Client: How does a binder hold a surface where aromatic rings, histidines and charged groups sit side by side? My target is a cytochrome c domain-containing protein from Arcobacteraceae.

Its sequence is: MKNYLIPIGLLVLGITIYSFDFNKDKVDGRWYSKEQVSLGKEVFLKNCASCHGEKAEKTVEWRKTLADGSYPPPPLNDKAHAWHHPKWQLMQIIDNGGAAYGGKMPGFKDTLTNTEKEATIAYFQTFWGDEFYNLWKDKRKGLEDKK

My starting 69-residue minibinder is: QLIDPKEVFLLLVSMSKEKLKAAAKKLSKDNPIMKKAVKKAKNAFDYSYFIERMALSDENKYEELKKAA

Backbone model:
């Protein structure tokens, strides 16, 4: 009898602790948590930084096409146009790669989980100043209102 | 001087889907990769993506975008 009560109490406490940790970790009113940024940094450095730079700053000459007419990797910071795209489109680009968009980025649908892909977005959005983050978040300034 | 991504974004937000499609087709005529990609595009977000890449890379295309808006 006593042994069953102890395990049940620990289970309830564990659930409560998990819930509080999850809610406390949001960064500055943004959608992502500190844990997502930490995971995202790890995933980004392993899979993305060779092309996009460790601080999402590459490629410096992103405006020029390559010799074959394709576009190089754009910066994923707030200096280029990554902040023009809603989160679902960013996820879609990571899944499918750049071929549909005139680029050569590989698709990550089969090599990264949705949690890992979402975390990479959290990481590179840390390089977005509040002006560009809020333009990205603001439905009036996005393309979502198009009919 | 470099074309400001914020100015391009504000133009794109002001345009209808039909204007975005037309502009994407016009701006992509001289780039076979972009022309093929634009032909497959299905929504305003796709057209906007192609327009911004082209208009940020080419002052003549940016001027054409401003006329289309």
């Amino acid at each position: 009898m006593k042994n069953y009560l102890i395990p049940i109490g620990l289970l309830v406490l564990g659930i409560t602790i998990y819930s509080f940790d999850f809610n406390k970790d949001k960064v500055d009113g943004r959608w992502y948590s500190k844990e997502q940024v930490s995971l995202g940094k790890e995933v980004f450095l392993k899979n993305c930084a060779s092309c996009h730079g460790e601080k999402a700053e590459k490629t410096v000459e992103w405006r020029k096409t390559l010799a074959d007419g394709s576009y190089p990797p754009p910066p994923l910071n707030d200096k280029a146009h990554a902040w023009h795209h809603p989160k679902w489109q960013l996820m879609q680009i990571i899944d499918n790669g750049g071929a549909a968009y005139g680029g050569k980025m590989p698709g990550f649908k089969d090599t990264l989980t949705n949690t890992e892909k979402e975390a990479t977005i959290a990481y590179f959005q840390t390089f977005w100043g509040d002006e560009f983050y809020n333009l990205w978040k603001d439905k009036r300034k996005g393309l979502e209102d198009k009919k | 001087q470099l074309i400001d991504p914020k100015e391009v974004f504000l133009l794109l937000v002001s345009m209808s889907k039909e204007k975005l499609k037309a502009a994407a087709k016009k701006l992509s005529k001289d780039n076979p990769i972009m022309k093929k990609a634009v032909k497959k595009a299905k929504n305003a977000f796709d057209y906007s993506y192609f327009i911004e890449r082209m208009a940020l890379s080419d002052e003549n295309k940016y001027e054409e975008l401003k006329k289309a808006a």

Consultant: It has to cover the rings while giving polar groups partners to replace the water they lose. Every structure and binding effect we discuss is predicted, not measured.

Client: Does the A55F mutant bind more tightly than the start, our first baseline?

Consultant: No, far less tightly, by prediction. Neither residue at this helix 4 position keeps contact with the target, but the binder's Glu52, Arg53 and Ser57 lose hydrogen bonds to it. The added bulk may disturb how the helix sits.

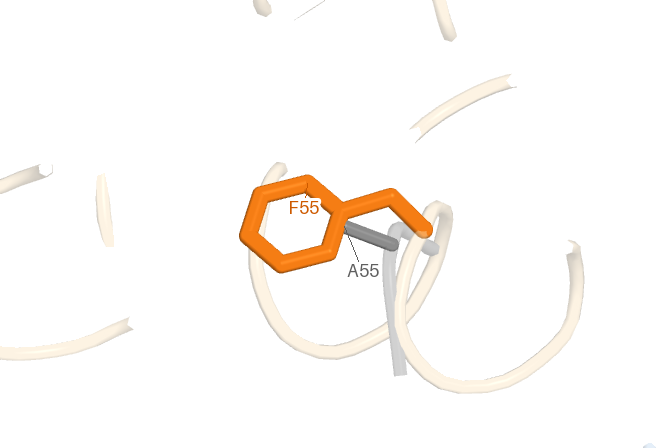
A55F, with no target residue near enough to draw; close-ups show the old side chain gray, the new one orange and target residues blue. Dashes in these pictures mark polar contacts in a single prediction; the description keeps to bonds found in a majority of the models.

Client: What does P5A do to binding?

Consultant: It weakens predicted binding. In helix 1, alanine keeps the backbone hydrogen bond to the target's His84 but gives up proline's contact with Ala80. Hydrogen bonds from helix 4 also go, so the cost may be partly indirect.

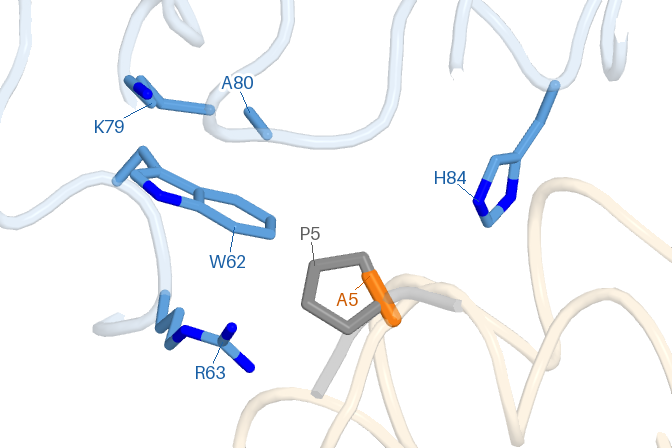
P5A beside target Ala80 and His84.

Client: Briefly, how does S57Q change binding?

Consultant: It leaves modelled binding about as is. This helix 4 residue trades a hydrogen bond to the target's Tyr71 for one to the backbone of Arg63, apparently an even exchange. The baseline stays.

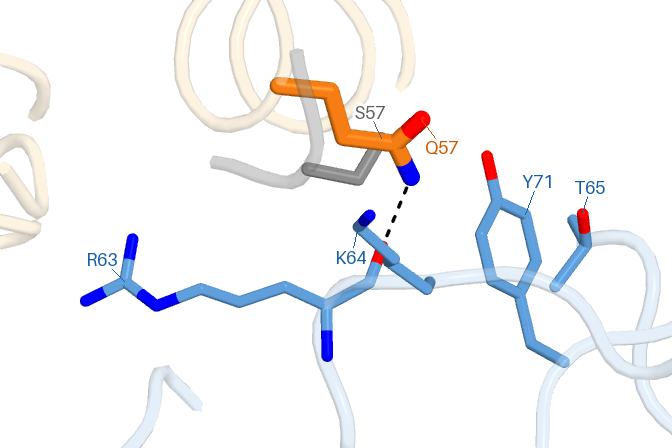
S57Q with target Arg63 and Tyr71.

Client: True or false: F45D strengthens binding.

Consultant: True, predicted binding improves, and this mutant becomes the baseline. In helix 4, phenylalanine lies against the target's Pro86, Trp88, Leu143 and Glu144. Aspartate still touches Pro86 and Trp88, and adds a hydrogen bond to Trp88, a backbone hydrogen bond to Gln89 and a salt bridge with Arg140. The binder's Asp46 also engages target Gln89 and Tyr101. This patch seems to reward polar partners over hydrophobic cover.

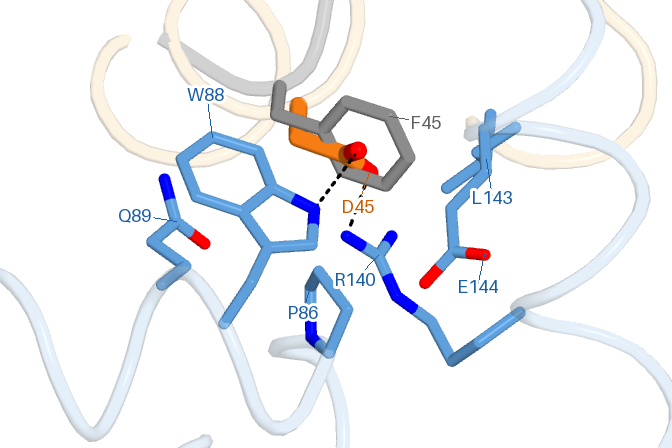
F45D among target Pro86, Trp88, Gln89 and Arg140.

Client: Weaker or stronger: this baseline with P5S?

Consultant: Weaker, as computed. Serine adds hydrogen bonds to the target's His84 and Ala80 backbone, but loses proline's packing against Trp62 and Ala80. In this setting, the new bonds apparently don't repay the loss of the ring.

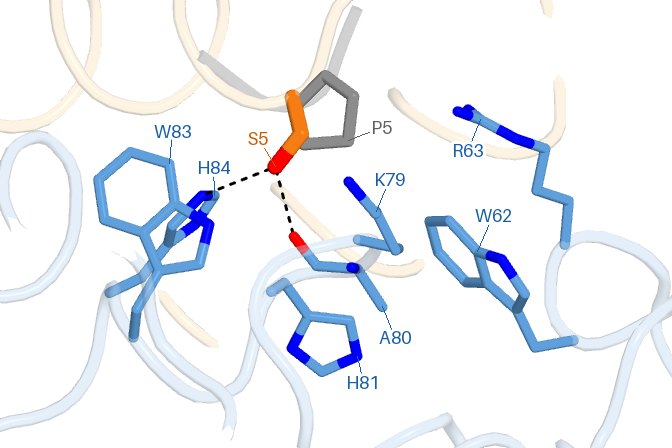
P5S near target Trp62, Ala80 and His84.

Client: Does the I3W mutant hold the target more tightly?

Consultant: No, it is predicted to hold far less tightly. Either residue in this loop hydrogen-bonds to the target's Arg63 through its own backbone, so the contacts don't explain the drop.

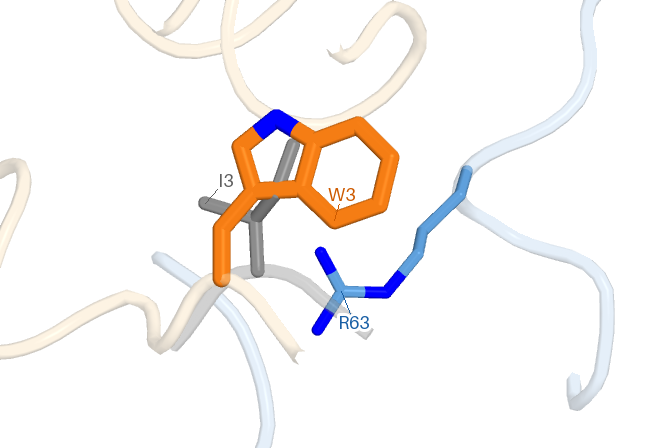
I3W next to target Arg63.

Client: What does M34I do?

Consultant: It weakens computed binding. Both side chains reach from helix 3 to the target's Tyr71, and the binder's Arg53 even gains a backbone hydrogen bond there. Flexible methionine may fit the ring better than branched isoleucine, though the contacts leave that open.

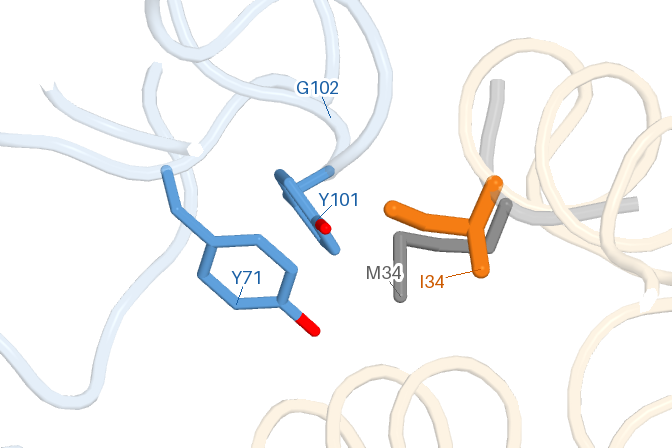
M34I with target Tyr71, Tyr101 and Gly102.

Client: How does F9L affect binding?

Consultant: It sharply erodes predicted binding. Phenylalanine in helix 1 nestles among the target's Trp83, His84, Lys139 and Arg140. Leucine no longer reaches Lys139, and some helix 4 contacts with target His81 disappear. A broad, flat ring probably fills this space better.

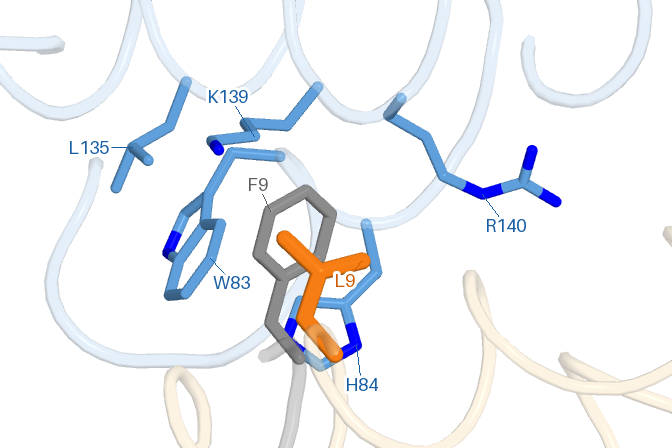
F9L amid target Trp83, His84, Lys139 and Arg140.

Client: True or false: S57D improves binding.

Consultant: False; modelled binding gets weaker. In this baseline, serine only grazes the target's Arg63 and Tyr71. Aspartate rests against Arg63 and Lys64 without forming a salt bridge, so its charge may be poorly compensated. The binder's Phe9 also loses touch with target Arg140.

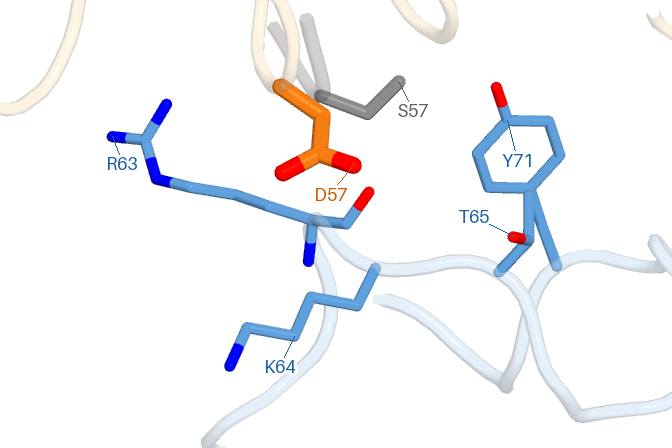
S57D beside target Arg63, Lys64 and Tyr71.

Client: Weaker or stronger with F9N?

Consultant: Far weaker, by prediction. Asparagine still meets the target's Trp83 and His84 and hydrogen-bonds to Arg140, but the Lys139 contact goes, as does the salt bridge from the binder's Asp45 to Arg140. As with leucine, a smaller side chain seems unable to replace the ring.

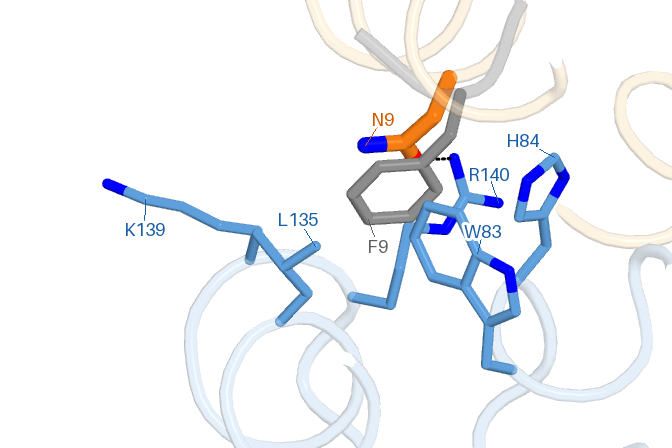
F9N with target Trp83, His84 and Arg140.

Client: Does V13S bind more tightly than the baseline?

Consultant: No, about as tightly, in the model. This helix 1 position loses its backbone hydrogen bond to the target's Lys146 and merely brushes Lys139, suggesting that the bond matters little. Valine stays.

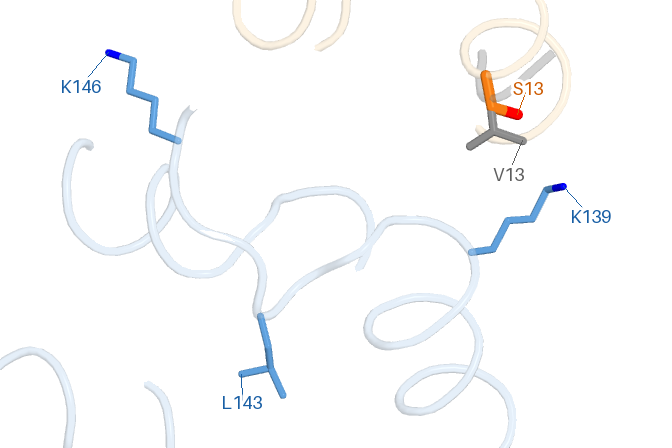
V13S near target Lys139 and Lys146.

Client: What does D46S do to binding?

Consultant: It greatly weakens predicted binding. From helix 4, aspartate hydrogen-bonds to the target's Gln89 and Tyr101, whereas serine hardly reaches Gln89. Serine is probably too short to bridge them. The binder's Phe9 also slips off target Arg140.

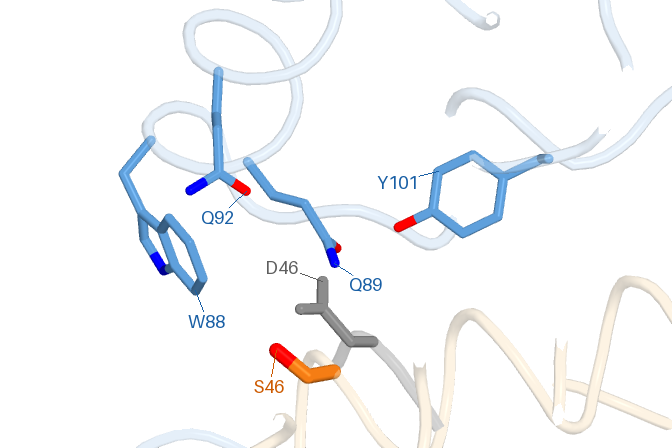
D46S with target Gln89 and Tyr101.

Client: How, in short, does E52S change binding?

Consultant: It boosts computed binding and joins F45D in the baseline. Glutamate in helix 4 hydrogen-bonds to the target's His81, His84 and His85, while serine keeps only the bond to His84. Elsewhere, the binder's Val8, Asn31 and Tyr49 gain contacts with target His84, Gly69 and Gln89, respectively. Burying a large charged group among these histidines may cost more than its bonds return.

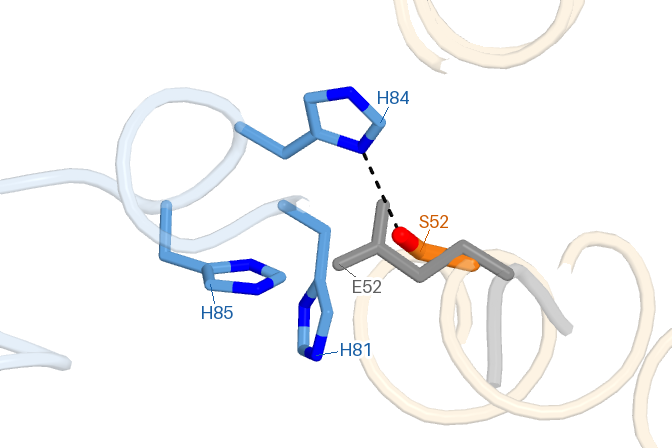
E52S beside target His81, His84 and His85.

Client: True or false: P5S strengthens binding on this baseline.

Consultant: True, predicted binding improves, and the change is kept. Serine again hydrogen-bonds to the target's His84 and Ala80 backbone, and now to Trp83 too. The binder's Ser52 settles against target His81, although its Asp45 and Asp46 shed some contacts. Only position 52 distinguishes this mutant from the earlier P5S. Both positions touch target His84, so a small residue at 52 may let Ser5 sit better.

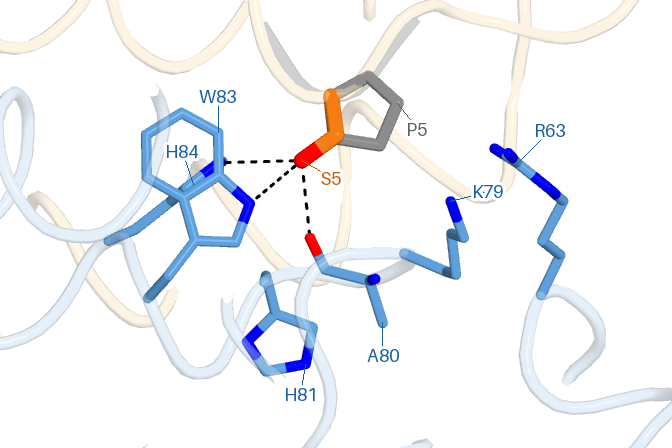
P5S among target Ala80, Trp83 and His84.

Client: Weaker or stronger: the binder with D45V?

Consultant: Weaker, as modelled. Valine spreads over much the same patch as phenylalanine, giving up the salt bridge to the target's Arg140 and the backbone hydrogen bond to Gln89. New backbone bonds from the binder's Val13 and Met15 to target Lys146 don't make up for it. Again, charge seems to serve better here.

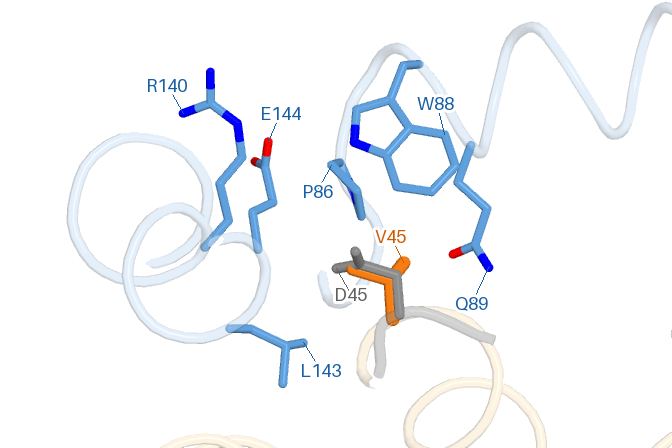
D45V with target Trp88, Gln89 and Arg140.

Client: Does the I3P mutant bind more tightly?

Consultant: No, it is expected to bind about as tightly. Proline preserves the backbone hydrogen bond to the target's Arg63. So does tryptophan, however, so that bond alone can't tell us what this loop tolerates. The baseline keeps isoleucine.

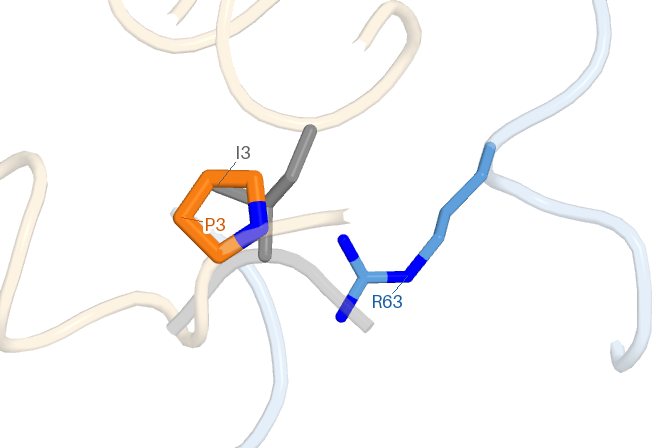
I3P next to target Arg63.

Client: Which design ranks best overall?

Consultant: The one combining P5S, F45D and E52S. Its predicted binding is far better than the start's, and its interface is modelled with confidence.

Its sequence is: QLIDSKEVFLLLVSMSKEKLKAAAKKLSKDNPIMKKAVKKAKNADDYSYFISRMALSDENKYEELKKAA

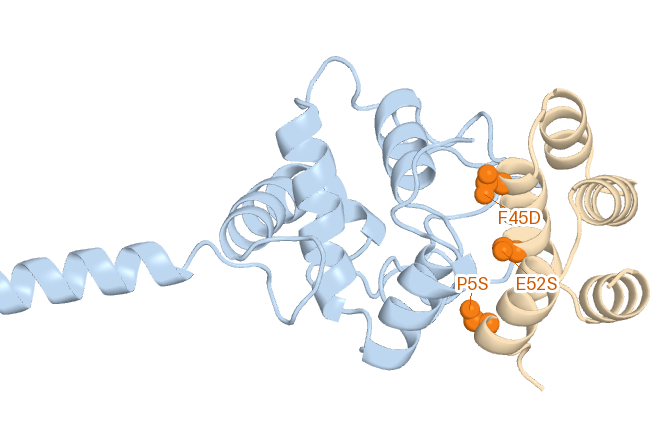
The whole final complex, target pale blue and binder pale orange, with side chains that differ from the start as orange spheres.

Client: So what does this target want from a binder?

Consultant: The predictions favor an aromatic ring at binder position 9, against the target's Trp83, His84, Lys139 and Arg140. They favor aspartates at 45 and 46, the first pairing with target Arg140 and the second with Gln89 and Tyr101, and methionine at 34 against Tyr71. By the histidines they prefer a small serine at 52, and serine at 5 only alongside it. The binder's Tyr49, Arg53 and Leu56 also cover target His81, and its Lys6 pairs with target Glu131, though no mutant tests them.

They disfavor bulky aromatics at 3 and 55, alanine at 5, smaller side chains at 9 and 46, hydrophobic residues at 45 and aspartate at 57. Extra hydrogen bonds alone don't ensure better predicted binding, so judge each change together with its neighbors.